The nanobody described here covered a patch of helices and loops on a DUF2511 domain-containing protein from Gammaproteobacteria. That surface mixed aromatic and aliphatic side chains with charged groups and exposed backbone. All structures and effects came from comparing computed models, and none was measured.

Target sequence: MGTVKKAIILSLLALSPTLNAKEIHQSSYGESWPFTVESGELGCYDQAVIFIANDKEYAVNGVAQSKGYDSIEPIWKEDSSLLEYLKAIAKKENKTLRQVQDEMGASRVNIGPILQEGLKLCK

Starting binder sequence: EVQLVESGGGLVQAGGSLRLFCAASGFTLGDYFVAWLRQAPGKRREWVAYIRDSGSTKYADSVRDRFTISRDNAKNTVSLQMNSLKPEDTAIYFCAAGNSIGFGGRWFLRFIIHWGQGTQVTVSS

Here is the predicted structure of the unmutated complex.
């Protein structure tokens, strides 16, 4: 599956271009929903988990990233409580927020539940 | 089925030691990074230590030089040796496994796939 095929197939194959995909919605995940968009298609191709929204195909895992799918960062929701916690640690330890994130992880909503669902589609 | 199960928790006096174990069934734990996290009463879950599939390790500053994470691929387990325990180490400790080929750097805890149920550690003064 090449880059041209993944984009063209998604745009042109309204009838079922991806047999290993399903639509997912924020309403089914509540606060565990990790995206800034409210819905999209979750798919898996050759162990690459992708999320399709707004005519873009976002990499959910490293396999998808290595295959050239778009970075998920633009639609990856901030975890406000975690962000405030990391800012407090940064202030307490006289570090930048980025230094704390490099040590303790970024303040984004955990995408693990979505990844787990996506990997089931490869099966 | 796929499971992560923690064990080794309990009650211990300050200054004592405990060894926690995380055992996997239904998948090969050595293919994943494995993290220990903990959640004290009234606080959010925080990262404690991790070990990558490569064997490299990292520790939170609060436990550095007191805790040691190690992997035993033959037994399909990861362990956390906790020495010089303090009352502030009291928490539920969770084992978590994540995609080893996922995003690195500051993203790694955001890609956890499997969680254990947790084991209670209580350190009395």
């Amino acid at each position: 599956m090449g880059t041209v095929k993944k984009a063209i197939i998604l745009s042109l194959l309204a009838l079922s271009p991806t047999l290993n995909a399903k639509e997912i919605h924020q309403s089914s995940y509540g606060e565990s929903w990790p995206f800034t968009v409210e819905s999209g298609e979750l798919g898996c191709y050759d162990q690459a988990v992708i999320f399709i929204a707004n005519d873009k195909e976002y990499a959910v895992n490293g396999v998808a990233q290595s295959k050239g799918y778009d970075s998920i960062e633009p639609i990856w929701k901030e975890d406000s409580s975690l962000l405030e916690y990391l800012k407090a640690i940064a202030k307490k330890e006289n570090k930048t927020l980025r230094q704390v994130q490099d040590e303790m992880g970024a303040s984004r909503v955990n995408i693990g539940p979505i990844l787990q669902e996506g990997l089931k589609l490869c099966k | 089925e796929v499971q992560l199960v923690e064990s080794g928790g309990g009650l211990v006096q300050a200054g004592g030691s405990l060894r926690l174990f995380c055992a996997a069934s239904g998948f090969t734990l050595g293919d994943y990074f494995v993290a220990w996290l903990r959640q004290a009463p009234g606080k959010r879950r925080e990262w404690v230590a991790y070990i990558r599939d490569s064997g490299s390790t990292k520790y939170a500053d609060s436990v550095r030089d007191r805790f040691t994470i190690s992997r035993d691929n033959a037994k399909n387990t990861v362990s956390l040796q906790m020495n010089s325990l303090k009352p502030e180490d009291t928490a539920i400790y969770f084992c978590a496994a994540g995609n080893s080929i996922g995003f690195g750097g500051r993203w790694f805890l955001r890609f956890i796939i499997h969680w254990g149920q947790g084991t209670q550690v209580t350190v009395s003064s």

Numbering runs sequentially along each chain and follows no antibody scheme.

## Variant 1: Phe111→His

In the binder's CDR3 loop, Phe111 rested against target Trp76. Carrying Phe111→His, the binder was predicted to attach less firmly. No reliable pose emerged to explain why, and the start remained the working design.

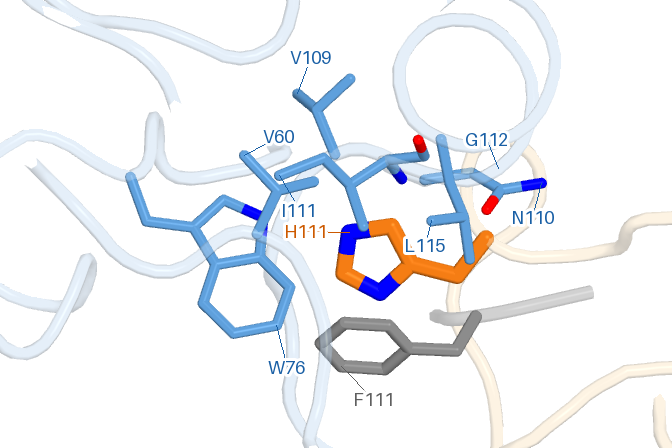
Phe111→His overlaid on the earlier pose near target Trp76, Ile111 and Leu115, with the old side chain gray, the new one orange and target residues blue. Throughout, dashed lines are the polar contacts of just the one model drawn; the text counts only contacts that most of the models share.

## Variant 2: Phe111→Arg

Phe111→Arg replaced the same ring on target Trp76 with a flexible, positive side chain. The change hurt predicted binding and was dropped. The pose was again uncertain, though charge may be unwelcome in these largely nonpolar surroundings.

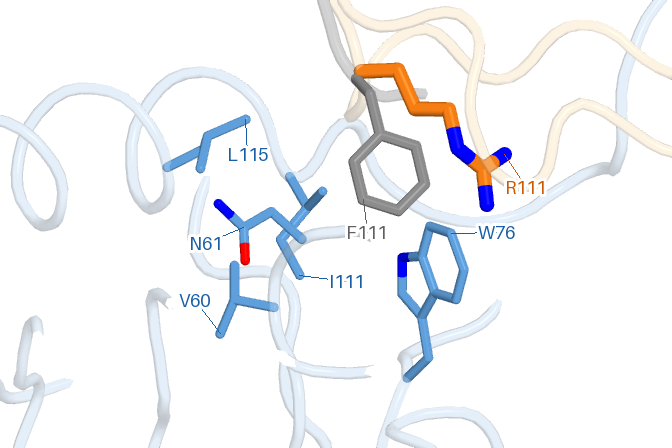
Phe111→Arg overlaid on the earlier pose near target Val60, Trp76 and Leu115.

## Variant 3: Ser54→Asp

Binder Ser54, in CDR2, had no consistent contact with the target. The Ser54→Asp variant was predicted to outperform the working design and took its place. Aspartate found no steady partner either, so contacts did not explain the gain.

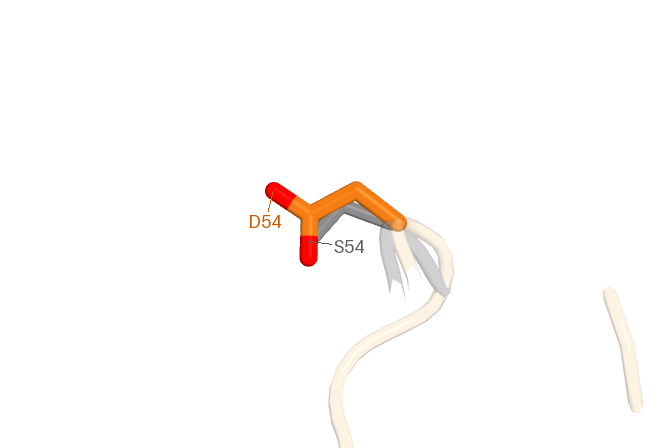
Ser54→Asp, with no target residue close enough to draw.

## Variant 4: Phe103→Ser

In CDR3, Phe103 lay against target Val60, Asn61, Gly62, Gln65, Ile72 and Trp76. With Phe103→Ser introduced, modelled binding stayed about the same, and phenylalanine was retained. Serine only grazed target Glu73, but the binder shifted, bringing its Asp31 onto target Leu119 and its Tyr32 onto target Leu115 and Leu119. These contacts may have offset the lost packing.

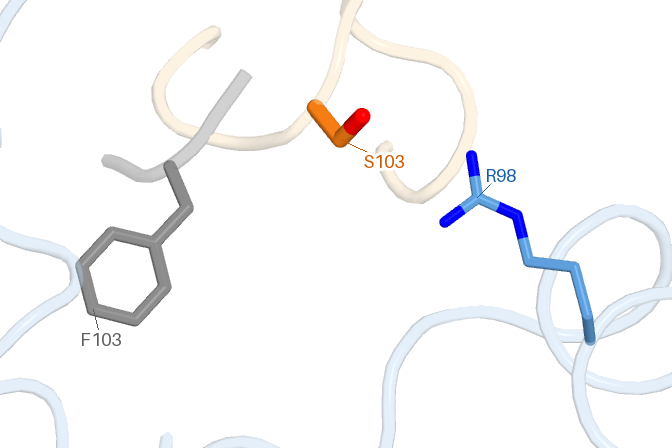
Phe103→Ser, with the old binder overlaid on the new pose and target Arg98 drawn.

## Variant 5: Ile101→Leu

Ile101 of CDR3 touched target Leu119 and shared a backbone hydrogen bond with target Gly62. Compared with the working design, Ile101→Leu produced tighter predicted binding and was kept. In this model leucine merely brushed Gly62, and binder Ile113 left target Gln116, so the contacts offered no clear reason.

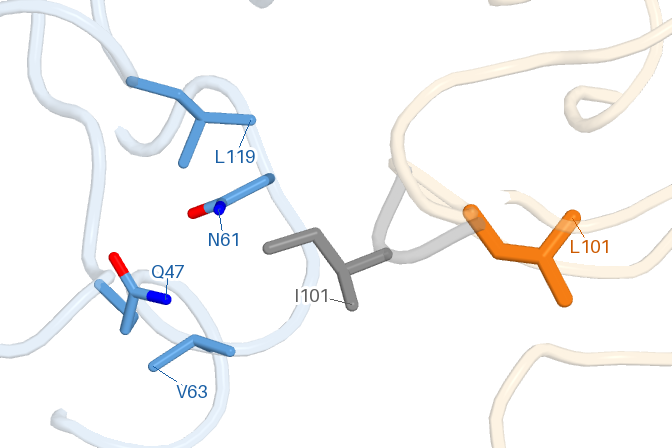
Ile101→Leu near target Asn61, Val63 and Leu119.

## Variant 6: Phe111→His

Binder Phe111 now sat against target Trp76, Ile111 and Leu115. Here Phe111→His lowered computed binding and was set aside. In a different pose, histidine hydrogen-bonded to the backbone of target Arg108 and leaned on target Asn110. Those polar contacts apparently could not replace the hydrophobic packing.

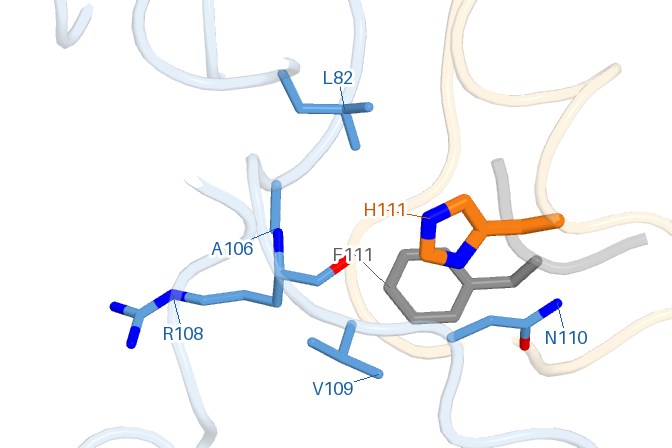
Phe111→His, with the old binder overlaid on the new pose near target Arg108 and Asn110.

## Variant 7: Trp107→Tyr

Trp107 of CDR3 contacted target Glu73, Trp76, Ala106 and Arg108. Carrying Trp107→Tyr, the binder was predicted to attach more firmly, and the swap was kept. Tyrosine preserved those contacts and added a hydrogen bond to Glu73. A hydroxyl pairs well with a carboxylate, which may have outweighed binder Leu109 losing touch with target Met104 and Gly105.

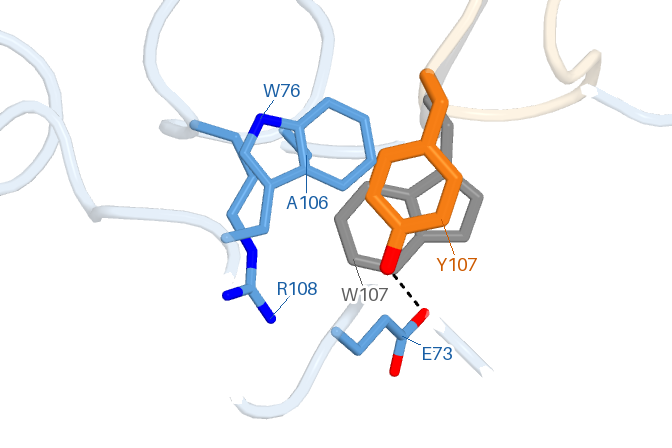
Trp107→Tyr among target Glu73, Trp76, Ala106 and Arg108.

## Variant 8: Phe111→His

In the updated working design, binder Phe111 touched target Trp76, Ile111, Gly112 and Leu115. The Phe111→His change hurt predicted binding and was dropped. Histidine still reached target Ile111 and Leu115, and its backbone bonded to target Asn110, but binder Leu101 lost a backbone bond it had been making with target Gly62. The more polar ring probably suited its aliphatic neighbours less well.

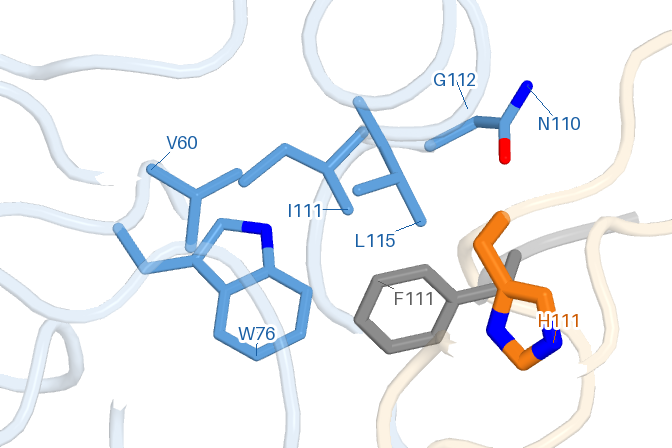
Phe111→His near target Trp76, Asn110, Ile111 and Leu115.

## Variant 9: Ile112→Asn

Ile112 of CDR3 hydrogen-bonded through its backbone to target Asn110. The Ile112→Asn variant was predicted to perform far worse than the working design. Asparagine settled against target Gly112 and Gln116 in a shifted pose. Binder Asp31 and Tyr32 gained contacts, while binder Leu101 lost target Gly62 and Leu119, and binder Phe103 lost target Val60. The branched, nonpolar isoleucine, which was retained, may have helped shape the loop.

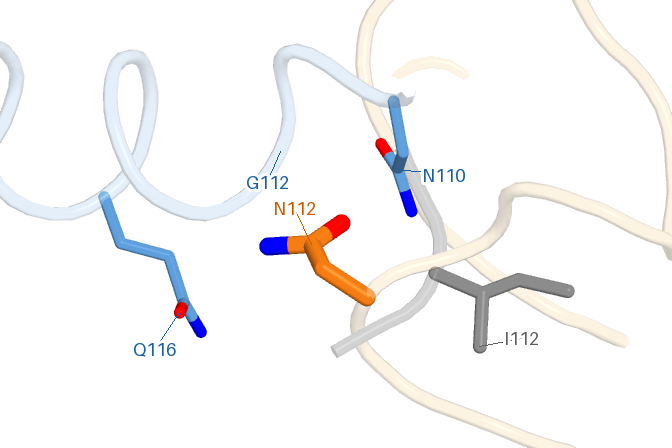
Ile112→Asn near target Asn110, Gly112 and Gln116.

## Variant 10: Asn99→Val + Phe103→Tyr + Arg106→Tyr

All three swaps fell in CDR3. Binder Asn99 touched target Leu115, and binder Phe103 covered the patch around target Val60 and Ile72. Binder Arg106 formed a salt bridge with target Glu73, lay along target Arg98 and hydrogen-bonded to target Gln101 and Ala106.

When the swaps were introduced, modelled binding weakened, and none was kept. The pose shifted: Val99 added contact with target Ile111, but Tyr103 had no steady partner and Tyr106 only skimmed the surface. The lost salt bridge was a plausible cause, although no swap was isolated.

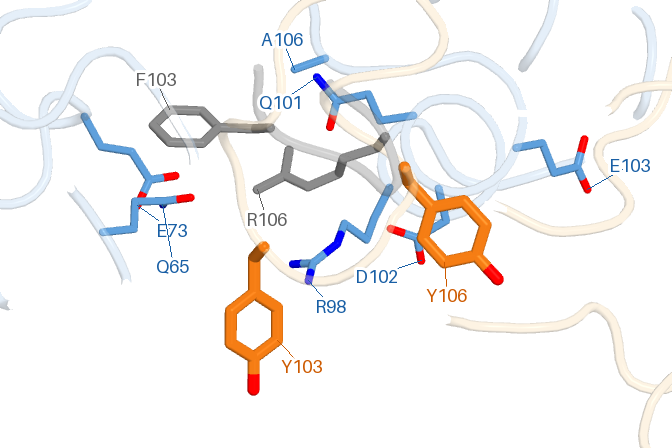
Phe103→Tyr + Arg106→Tyr near target Gln65, Glu73, Arg98 and Gln101.

## Variant 11: Tyr32→His + Leu101→Ser + Arg110→Val

Tyr32 of CDR1 grazed target Gln116, and binder Leu101 met target Gly62 and Leu119. Arg110 of CDR3 lay on target Trp76 and Arg108 and bonded to the target backbone at Ala106, Ile111 and Gly112.

Together the swaps produced tighter predicted binding, giving a new working design. His32 had no consistent contact, while Ser101 kept the backbone bond to Gly62 and added a hydrogen bond to target Asn61. Val110 preserved the packing and the backbone bonds to target Ile111 and Gly112. The added bond and the removal of positive charge beside target Arg108 may both have helped, but this variant could not apportion credit.

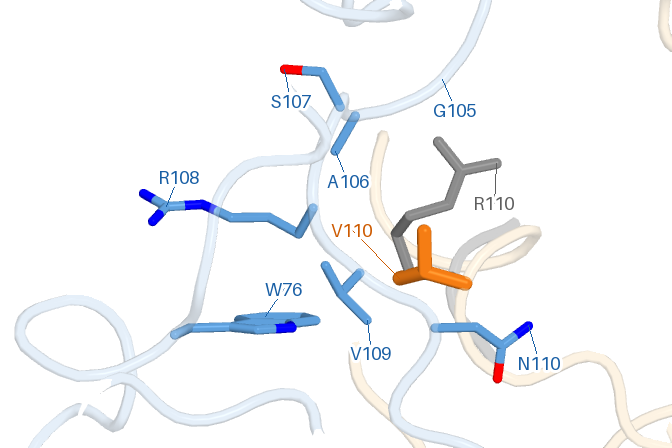
Arg110→Val near target Trp76, Ala106 and Arg108.

## Variant 12: Ser101→Tyr

Binder Ser101 hydrogen-bonded to target Asn61 and Gly62. Here Ser101→Tyr sharply lowered computed binding and was dropped. Tyrosine kept the Gly62 bond and reached target Val63 and Leu119, but lost the Asn61 bond, while binder Arg106 lost its packing against target Ala106. The added bulk seemed a poor exchange for a polar contact.

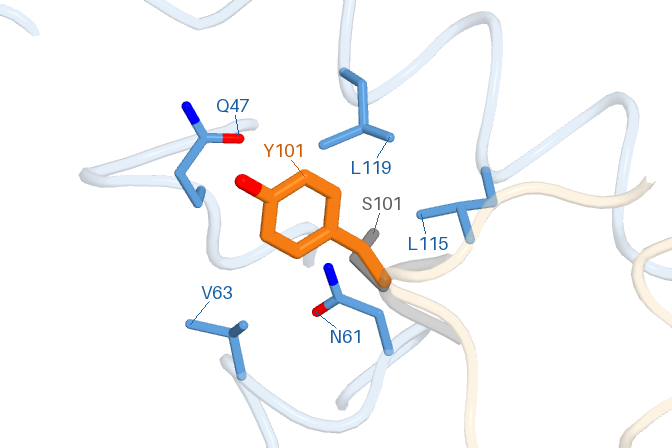
Ser101→Tyr near target Asn61, Val63 and Leu119.

## Variant 13: Phe111→His

Binder Phe111 now rested on target Ile111, Gly112 and Leu115. Carrying Phe111→His, the binder was predicted to attach far less firmly, so phenylalanine stayed. Histidine still touched target Ile111 and Leu115, but binder Phe103 lost target Ile72 and Trp76, and binder Ile113 lost target Gln116. The phenyl ring at 111 may therefore have helped seat other parts of CDR3.

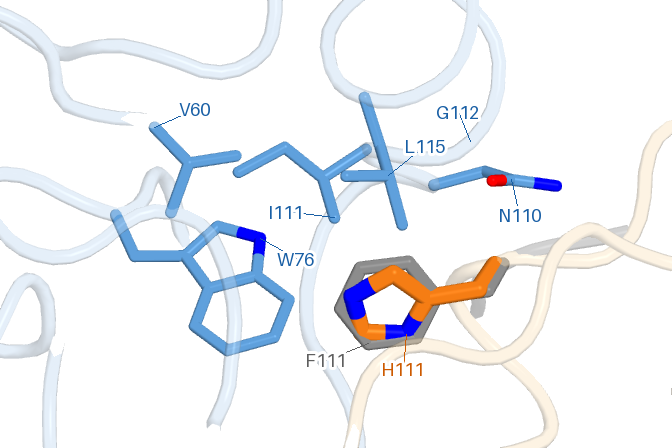
Phe111→His near target Ile111, Gly112 and Leu115.

## Variant 14: Arg106→Lys

Binder Arg106 paired with target Glu73 and lay against target Arg98, Gln101 and Ala106. The charge-preserving Arg106→Lys change greatly hurt predicted binding and was dropped. Lysine only brushed target Asp102, binder Tyr107 lost its bond to Glu73, and binder Asp61 approached the similarly charged target Glu93. Arginine's reach and flat guanidinium group probably mattered beyond its charge.

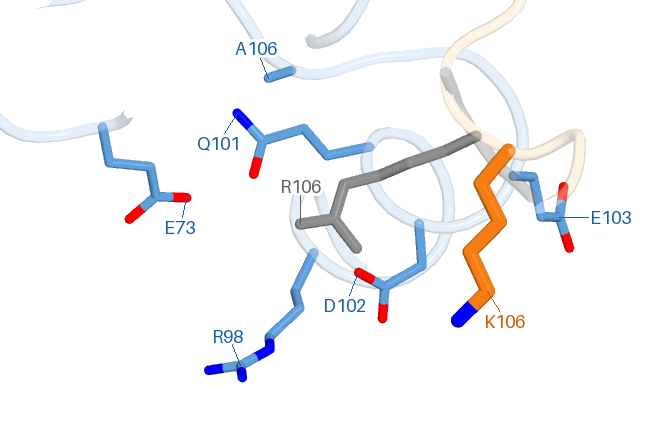
Arg106→Lys near target Glu73, Arg98, Gln101 and Asp102.

## Variant 15: His32→Tyr

Binder His32 had no steady target partner, and His32→Tyr restored the starting residue. This variant was predicted to perform far worse than the working design, so histidine stayed. Tyrosine made no consistent contact either. Histidine evidently mattered in this background, for reasons the contacts did not reveal.

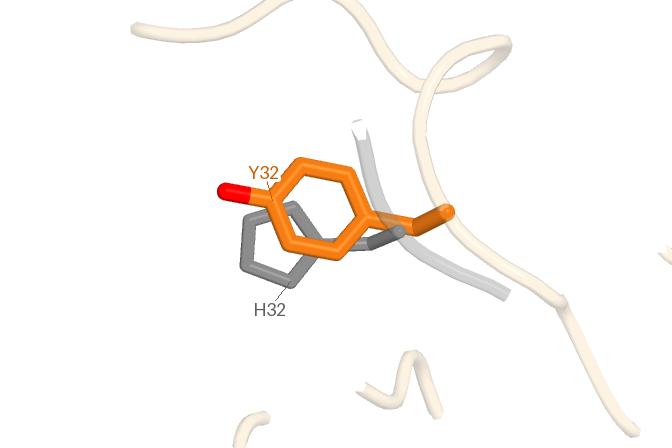
His32→Tyr, with no target residue near enough to show.

## Variant 16: Ile112→Asp

The backbone of binder Ile112 still bonded to target Asn110. With Ile112→Asp introduced, modelled binding weakened greatly, and the swap was discarded. No dependable pose was found. Taken with the asparagine result, this suggested that the loop needed a nonpolar side chain here.

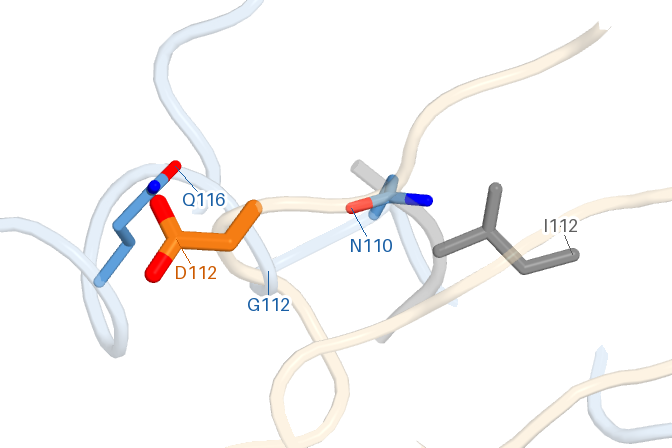
Ile112→Asp overlaid on the earlier pose near target Asn110, Gly112 and Gln116.

## Variant 17: Ser101→Tyr + Val110→Arg + Phe111→His

Binder Ser101 bonded to target Asn61 and Gly62, binder Val110 lay on target Trp76 and Arg108, and binder Phe111 covered target Ile111, Gly112 and Leu115. Together the swaps produced far looser predicted binding and were dropped. The binder could not be placed reliably. Ser101→Tyr and Phe111→His had each been costly alone, so the part played by Val110→Arg remained unknown.

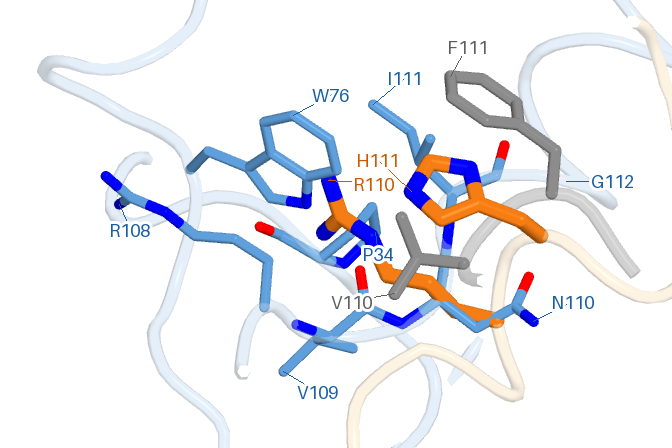
Val110→Arg + Phe111→His overlaid on the earlier pose near target Trp76, Arg108 and Ile111.

## The resulting design

Variant 11 was the best overall, ranking far above the start with a confidently predicted interface. It carried Tyr32→His + Ser54→Asp + Ile101→Ser + Trp107→Tyr + Arg110→Val.

Final binder sequence: EVQLVESGGGLVQAGGSLRLFCAASGFTLGDHFVAWLRQAPGKRREWVAYIRDDGSTKYADSVRDRFTISRDNAKNTVSLQMNSLKPEDTAIYFCAAGNSSGFGGRYFLVFIIHWGQGTQVTVSS

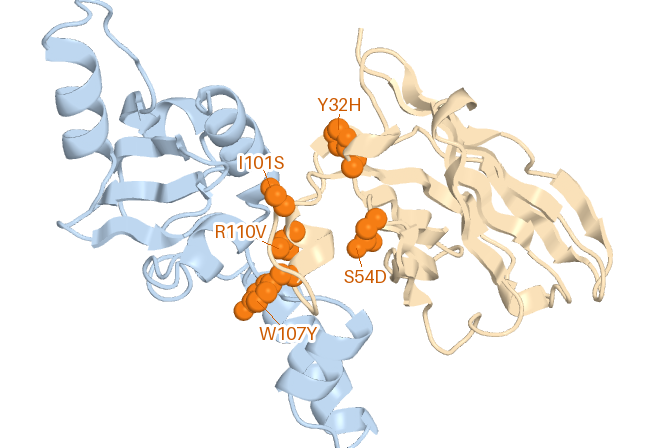
The whole final complex, with the target pale blue, the binder pale orange and side chains that differ from the start as orange spheres.

The predictions favored an interface carried by CDR3, supported by framework Arg44 on target Tyr85 and framework Trp47 on target Glu103 and Met104. Within the loop, they favored hydrophobic Phe111 against target Ile111 and Leu115, nonpolar Ile112 beside it, and Arg106 and Tyr107 both engaging target Glu73. Small, polar Ser101 suited target Asn61, and compact Val110 sufficed to cover target Trp76 while pairing with the target backbone. Binder Phe103 packed broadly, yet serine did about as well in an earlier background. Binder His32 and Asp54 were preferred without steady contacts.

On the binder, the predictions argued against histidine or arginine at 111, asparagine or aspartate at 112, lysine at 106, and tyrosine at 101 or 32.